# Designing a minibinder for a halobacterial phosphoribosyltransferase

The target was a probable phosphoribosyltransferase from Halobacteria.

Target sequence: MAKSNQFEDRVDAGEQLAAALHTYEIDADITLAIPRGGLPLGRVVADTVSTPLDIIVAKKIAAPRNTEYAIGAVASDGSVWRNDTAIQQTGASETYFEQEQAAIAKQANQKAIRYRENDDFPDLTNSHVIIVDDGAATGATIQACLDQVGKINTTSVTVAVPVAPSDTVKMLEQSADSVICLNTPQQFRGVGQFYQTFEQVSDAEAMSYL

Starting binder: MKRKIIFVFEPLTDEEAEEILKKFEDLIKKLGNSKELRFRIKLKGGRELVIALSSFRRPDGRTKLYLVARKI

Predicted complex (target, then binder):
């Protein structure tokens, strides 16, 4: 058996993802990492599959009285993913959601501009795209990114994450052409649980990978 | 050992892991001349797997060898 279902750090996770991508013979023209935590993995994947590395940004929309509970996510272009069940369960009003969507789209856009020297999102037309993150709990940010990319006539979109719940993988498979996930644990308390070292990645460190 | 072999995706028994490693001793030597190899294997128990071997060199001079097994 594998010695543990844990990764040493994000670079180790990226190396395992890159090796796994090789078993699927995934075509790739560009690798998009979700900052900040996706960048160390994205650099490894992009170098291994010989693509450029760029970013794709989305931010969660929190429930009205619980900042730890996501009811949706917004990508930098304003694309939104709604978790209708979570919205209903938390009682978030449509007005609340619309206000948060607008505010958070602006935040995501500002982050994307800060990270890019020229602030143009890459042209993904007719491209094989890989989206990478350090893990997925609910998959909300990845799903918002998929909604943004879904507006574009890509050739394929692959999501690659080291760890996610199986239900999250199934949801993402509805939007992506492929989902590569190394570990789908039965008990999931958080992404960091599966890393020996999971320090916060600063903006400076994340941008250094680009 | 200088290399750490990491099995990912498919859980393997110790016997299956040894079978793979024995069959690939020569291929592991070949990997030292390239960064990756990919092949299909059929184990004695009838399981069929796609195997990828990838090598990554860390700044501290260590080489990490990843063996990834995926069910066909």
């Amino acid at each position: 058996m594998a010695k543990s279902n844990q990764f040493e750090d994000r670079v180790d996770a990226g190396e395992q993802l890159a090796a796994a991508l090789h078993t699927y013979e995934i075509d790739a023209d560009i690798t998009l990492a979700i900052p900040r935590g996706g960048l160390p993995l994205g650099r490894v994947v992009a170098d291994t599959v010989s693509t450029p590395l760029d970013i794709i940004v989305a931010k969660k929309i929190a429930a009205p009285r619980n900042t730890e509970y996501a009811i949706g996510a917004v990508a930098s272009d304003g694309s939104v993913w709604r978790n209708d069940t979570a919205i209903q369960q938390t009682g978030a009003s449509e007005t609340y959601f619309e206000q948060e969507q607008a505010a958070i789209a602006k935040q995501a856009n500002q982050k994307a501009i800060r990270y890019r020297e020229n602030d143009d999102f890459p042209d993904l037309t007719n491209s094989h795209v890989i989206i990478v993150d350090d893990g997925a709990a609910t998959g909300a940010t990845i799903q918002a990114c998929l909604d943004q990319v879904g507006k574009i006539n890509t050739t394929s979109v692959t999501v690659a994450v080291p760890v996610a719940p199986s239900d999250t993988v199934k949801m993402l498979e509805q939007s992506a052409d492929s989902v590569i996930c190394l570990n789908t644990p039965q008990q999931f308390r958080g992404v960091g649980q599966f890393y020996q070292t999971f320090e916060q990645v600063s903006d400076a460190e994340a941008m250094s990978y680009l | 050992m200088k290399r750490k072999i990491i099995f990912v995706f498919e859980p393997l028994t110790d016997e299956e892991a040894e079978e793979i490693l024995k069959k690939f001793e020569d291929l592991i030597k070949k990997l030292g001349n390239s960064k990756e190899l990919r092949f299909r294997i059929k184990l004695k128990g009838g399981r069929e797997l796609v195997i990828a071997l990838s090598s990554f060199r860390r700044p501290d001079g260590r080489t990490k060898l990843y063996l990834v097994a995926r069910k066909i």

All structures and outcomes here came from computational prediction, and none was measured in an assay.

## The edge near target His22, Thr23 and Tyr24

The first candidate combined E36L and R70L. Binder Glu36 had rested against target His22, while binder Arg70 had hydrogen-bonded to target Thr23 and leaned on Tyr24. The pair seemed plainly unfavorable to predicted binding, so the starting design remained the template, the best design so far. The model could not place this variant reliably. Losing polar contacts may have mattered, but neither change was isolated.

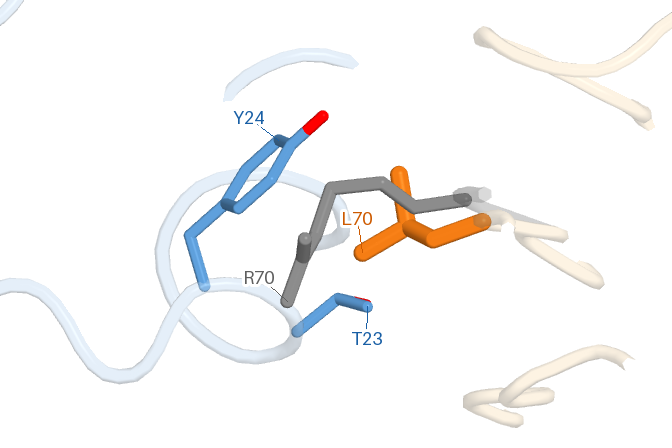
R70L beside target Thr23 and Tyr24, with the old side chain gray, the new one orange and target residues blue. Throughout, dashed lines are the polar contacts of just the one model drawn; the description keeps to bonds found in a majority of the models.

F9I replaced a binder ring that lay against target Ala20, Tyr24, Cys181 and Leu182. This was expected to make binding little different, and the template stayed. Ile9 only grazed the patch, suggesting that the ring's contacts were not essential.

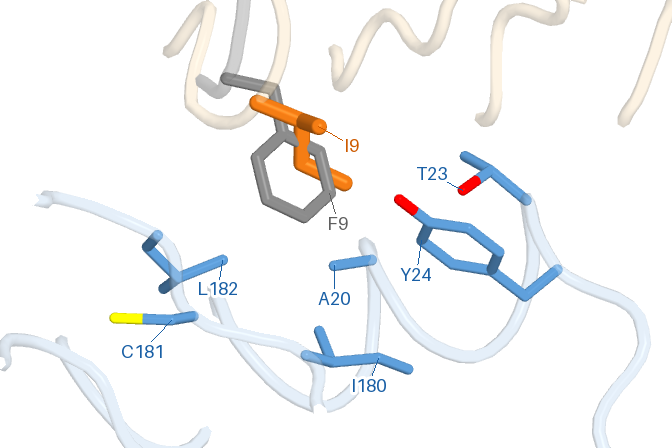
F9I with target Ala20, Tyr24, Cys181 and Leu182.

R70E reversed the charge of the binder arginine that contacted target Thr23 and Tyr24. The variant was predicted to bind far worse and was dropped. No dependable placement emerged, though a carboxylate might be repelled by the target's nearby Glu25.

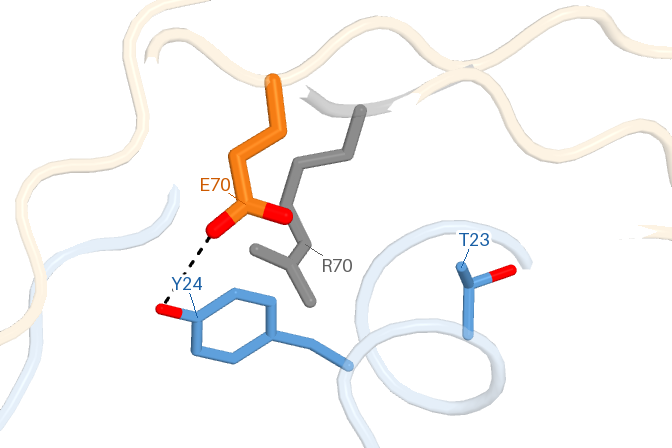
R70E next to target Thr23 and Tyr24.

Next came E10Q with A52G. Binder Glu10, in a loop, had no consistent target contact, and binder Ala52 touched target His22. Predicted affinity improved, and this became the template. Gln10 brushed target Tyr24 and Gly52 brushed Thr23. Binder Arg70 gained a salt bridge to target Glu25 but lost a hydrogen bond to Thr23, which binder Val50 also stopped touching. Removing a negative charge near an acidic target may have helped, as might the room left by glycine.

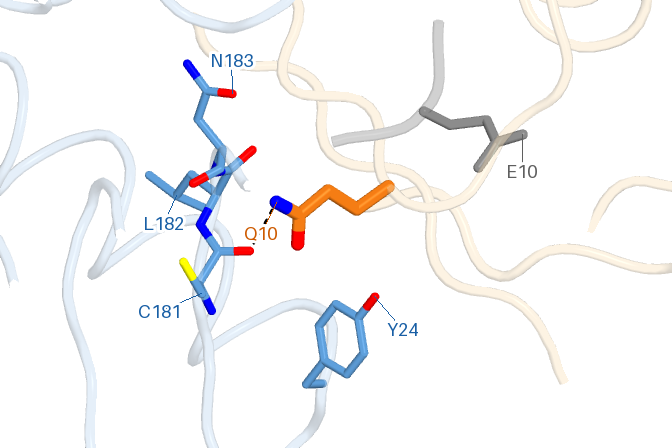
E10Q near target Tyr24, Cys181 and Leu182.

## The helix face around target Ala19 and its flanks

E18W and S54A changed binder Glu18, a helix residue with no lasting target contact, and binder Ser54, which sat against target Ala19. The prediction was a regression, and neither was kept. Ala54 still met target Ala19 and Trp18 engaged nothing on the target, so the contacts did not explain the loss.

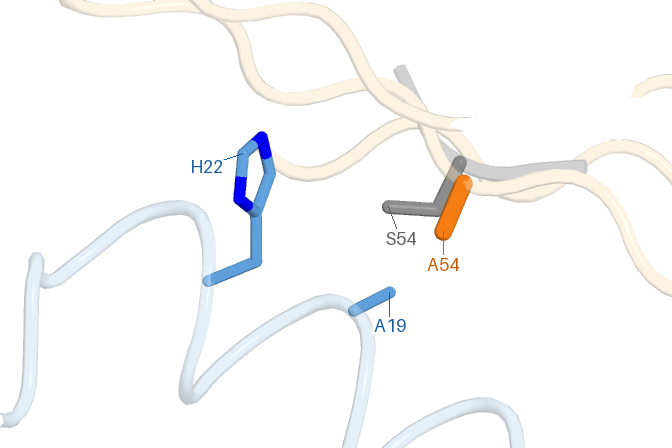
S54A opposite target Ala19 and His22.

S54T altered the same serine over target Ala19. It appeared inconsequential for predicted binding, and the template kept Ser54. Threonine preserved the contact, so there was apparently room for an extra methyl group but no benefit from it.

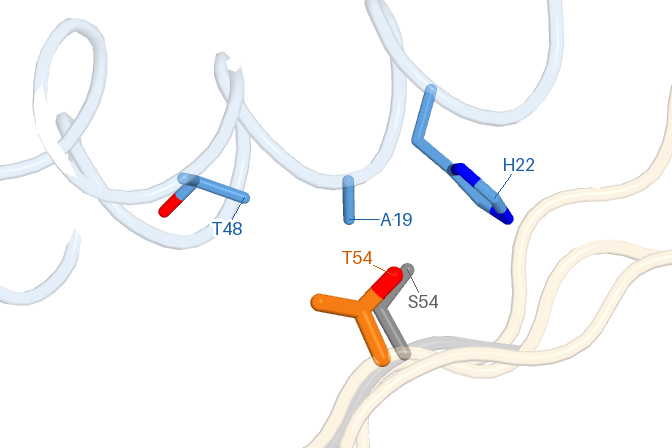
S54T with target Ala19, His22 and Thr48.

L37I was paired with K64D. Binder Leu37 had skimmed target His22, and binder Lys64 had formed salt bridges with target Glu8, Asp12 and Glu15. Adding these changes was expected to make binding much weaker, and they were discarded. The binder's position became uncertain. An aspartate facing an acidic cluster was the likely problem, although L37I was not tested separately.

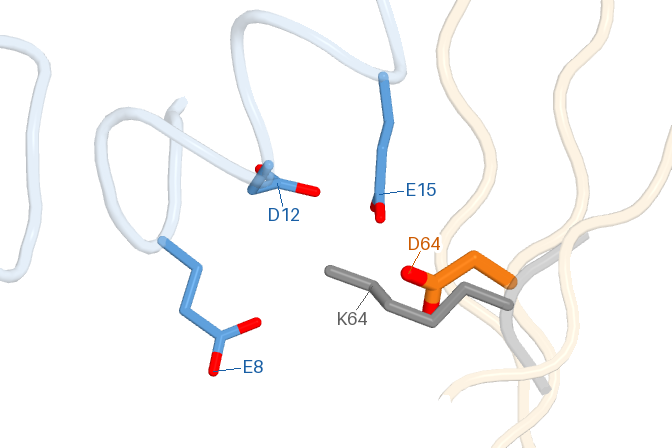
K64D, overlaid on the earlier design's pose, with target Glu8, Asp12 and Glu15.

L37V and K64R revisited those binder residues, the leucine beside target His22 and the lysine at the acidic cluster. This variant was predicted to bind better and became the template. Val37 made a backbone hydrogen bond to target His22, and Arg64 bridged to target Glu8 and Asp12, while binder Val8 left target Leu182. Valine favors strand geometry and arginine spreads its positive charge over a broad group, so either could have contributed.

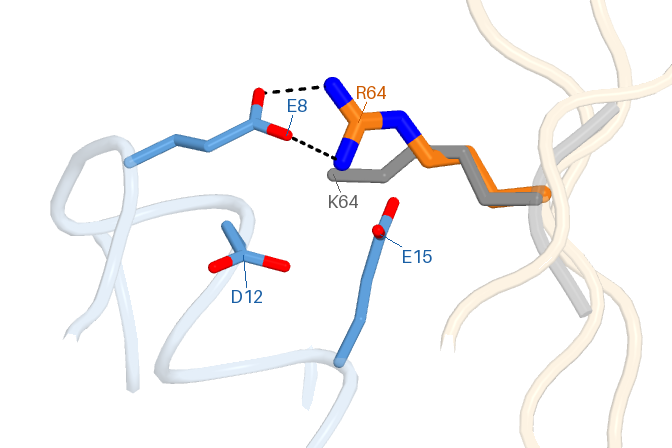
K64R facing target Glu8, Asp12 and Glu15.

## The rim near target Glu25 and Leu182

T13W came with R38K. Binder Thr13 had no persistent target contact, whereas binder Arg38 hydrogen-bonded to the side chain and backbone of target His22, touched Thr23 and paired with Glu25. Predicted affinity diminished, so the template stood. Trp13 found no partner. Lys38 kept the salt bridge but not the hydrogen bonds, and binder Val37 and Arg70 lost theirs to the target too. Lysine may have been unable to replace arginine's network, though Trp13 could share the blame.

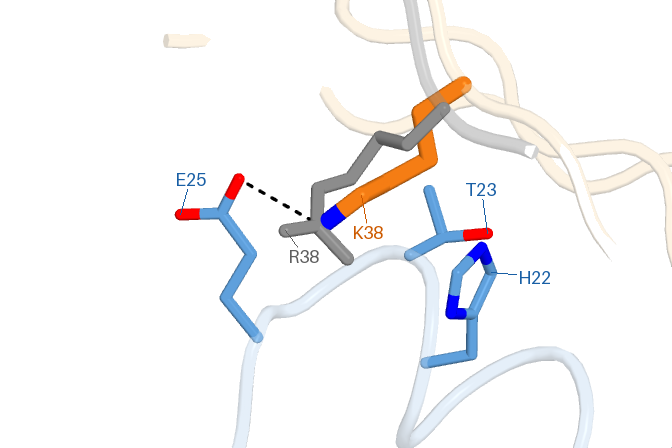
R38K with target His22, Thr23 and Glu25.

F9Q and D14V replaced binder Phe9 and Asp14, which in this template only brushed target Met1. The model rated the pair a step backward, and it was set aside. Gln9 reached target Leu182, but Val14 had no regular contact. Binder Val37, Tyr66 and Arg70 lost interactions with target His22, Ala19 and Thr23, respectively, hinting at a less snug fit along the helix.

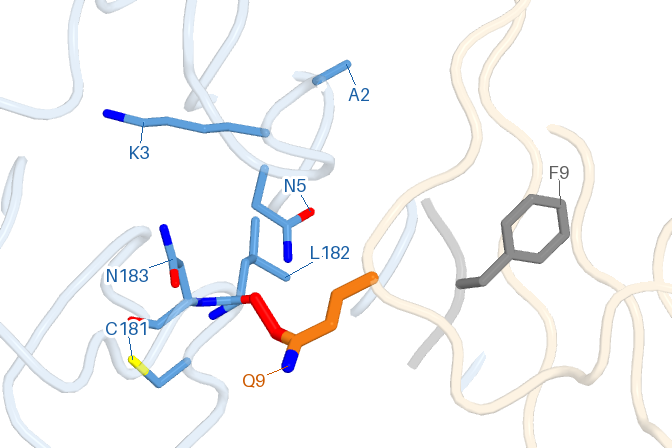
F9Q near target Ala2, Asn5, Cys181 and Leu182.

## The central strand over target Ala19

S54F and R64K changed the binder serine on target Ala19 and the binder arginine bridging target Glu8 and Asp12. Together they seemed strongly unfavorable to predicted binding and were not retained. Lys64 still engaged the acidic cluster, and binder Arg58 and Arg62 gained salt bridges. Phe54 reached target His22, but binder Glu36, Val37 and Arg38 lost contacts with that histidine. Since lysine had served in earlier templates, crowding by the ring was the likelier cause.

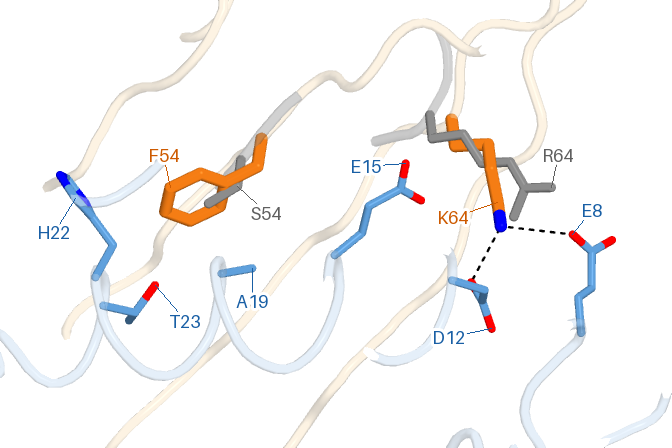
S54F and R64K with target Glu8, Asp12, Glu15, Ala19 and His22.

S54Y was combined with F56I. Binder Ser54 had touched target Ala19, and binder Phe56 had covered target Glu15, Ala18 and Thr48. These changes were expected to weaken binding greatly, leaving the template in place. Tyr54 extended to target His22 and Thr48, Ile56 kept only Glu15, and binder Val37 and Arg38 lost hydrogen bonds to His22. Crowding at 54, reduced coverage at 56, or both could account for it.

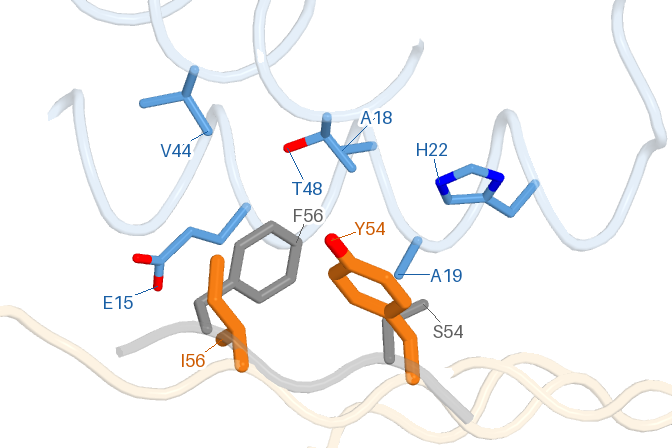
S54Y and F56I with target Glu15, Ala18, Ala19, His22 and Thr48.

## The strands near target Tyr24 and Gln16

R70V removed a binder arginine that hydrogen-bonded to the backbone of target Thr23, lay against Thr23 and Tyr24, and paired with Glu25. The variant was predicted to bind better and became the template. Val70 kept the nonpolar contacts, binder Val50 regained target Thr23, and binder Arg38 moved its hydrogen bonding from target His22 to the Thr23 backbone. A compact, strand-favoring residue probably let this edge settle. The earlier leucine was larger and came with E36L on another template, so it was no clean comparison.

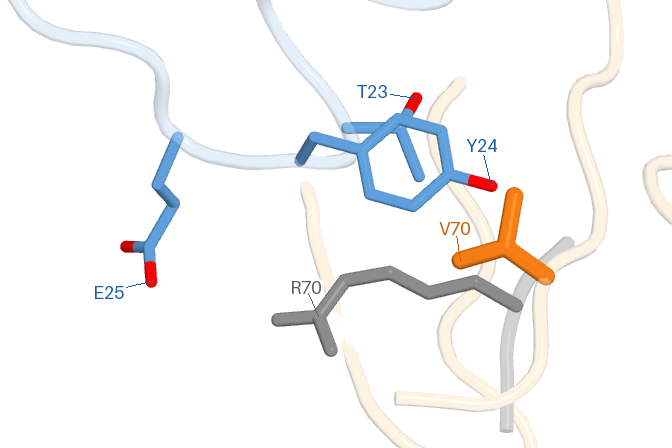
R70V beside target Thr23, Tyr24 and Glu25.

V8I and K35R involved binder Val8, which touched target Gln16, and binder Lys35, a loop residue with no stable target contact. Computed affinity fell, and neither was carried forward. Ile8 still met target Gln16 and Arg35 made no steady contact. Binder Arg64 lost a salt bridge to target Glu15, possibly an indirect effect.

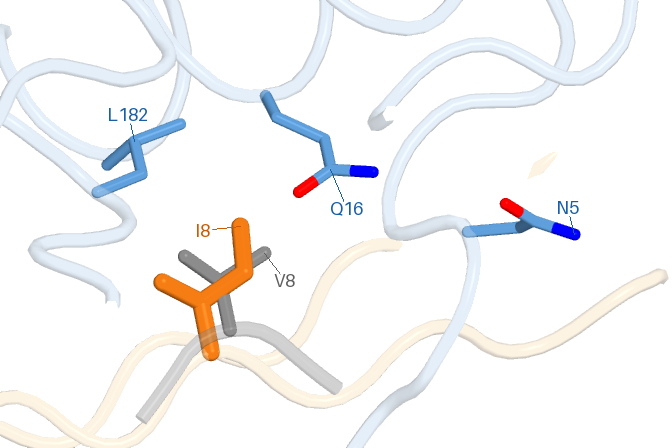
V8I with target Asn5, Gln16 and Leu182.

K35R was then tried alone on that unengaged loop lysine. It too was a predicted regression and was dropped. Arg35 stayed clear of the target and binder Val50 lost target Thr23, for no evident reason. K35R might therefore explain the preceding loss without any harm from V8I.

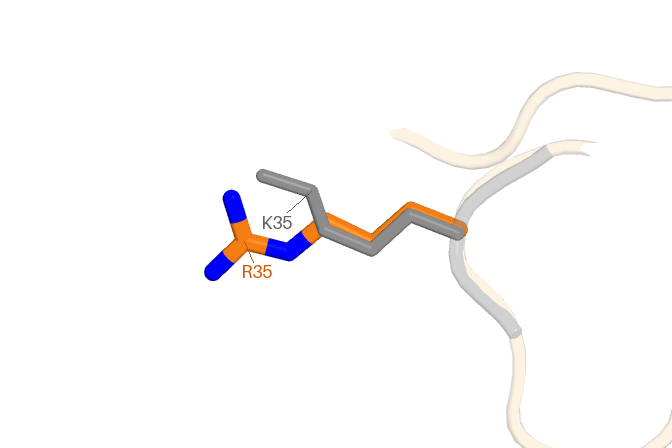
K35R, with no target residue close enough to be drawn.

## The acidic patch and neighboring helix

R64F replaced the binder arginine that, in this template, bridged target Glu8, Asp12 and Glu15. It appeared highly unfavorable to predicted binding and was rejected. Phe64 made only glancing contact with target Glu8 and Glu15, and the binder shifted, its Val8 moving from target Gln16 to Tyr24. Positive charge here probably anchored the binder, consistent with the aspartate result.

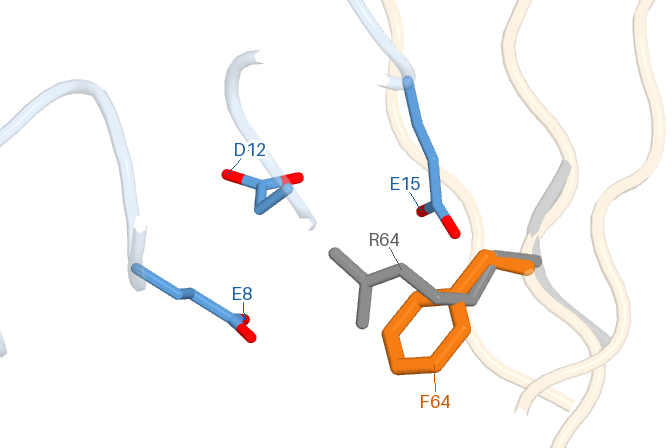
R64F at target Glu8, Asp12 and Glu15.

S54M and R58Y altered binder Ser54, over target Ala19, and binder Arg58, salt-bridged to target Glu15. Adding them was expected to make binding far weaker, so the template held. Met54 spread to target His22 and Thr48, while Tyr58 offered Glu15 a hydrogen bond without a charge. Binder Phe56, Arg64 and Tyr66 also lost contacts. Both extra bulk and lost charge were plausible causes.

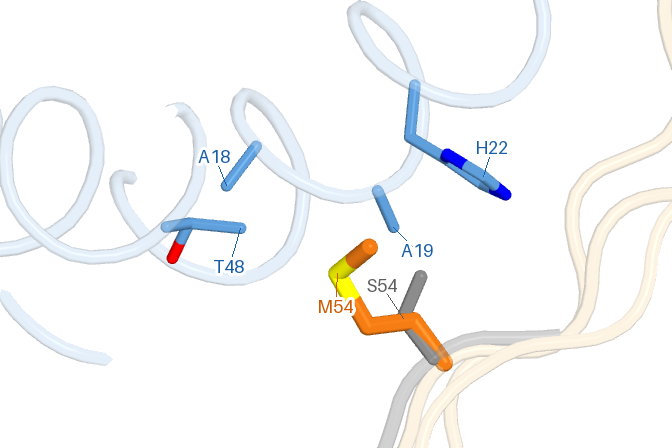
S54M with target Ala18, Ala19, His22 and Thr48.

## What the predictions favored

The best design carried E10Q, L37V, A52G, K64R and R70V. It was predicted to bind far better than the start, with a confidently modelled interface.

Final binder: MKRKIIFVFQPLTDEEAEEILKKFEDLIKKLGNSKEVRFRIKLKGGRELVIGLSSFRRPDGRTRLYLVAVKI

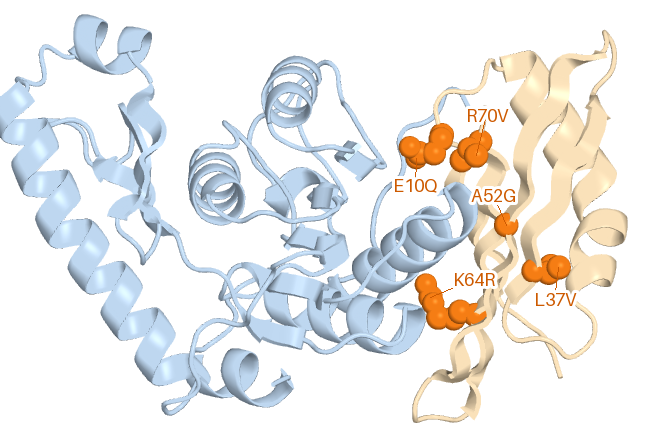
The final complex, with the target pale blue, the binder pale orange and side chains that differ from the start as orange spheres.

The predictions favored a binder sheet laid along the target helix, with positive charge at the acidic end. Binder Lys4, Arg58 and Arg64 paired with the cluster of target Glu8, Asp12 and Glu15, and position 64 appeared to need arginine or lysine.

In the middle, binder Phe56 and Tyr66 covered target Glu15, Tyr66 also hydrogen-bonded to Asp12 and Glu15, and binder Val68 lay over target Ala19, Ala20 and Thr23. Binder position 54 suited serine or threonine.

At the other end, the models favored compact valine at binder position 70, against target Thr23 and Tyr24. Binder Arg38 held target Thr23 and Glu25, and the binder's Val37 backbone bonded to target His22. Neutral binder Gln10 hydrogen-bonded to target Tyr24 and the Cys181 backbone.

The predictions argued against acidic residues at binder positions 64 and 70, phenylalanine at 64 and arginine at 35. Bulky residues at 54 also fared badly, although each came with another change.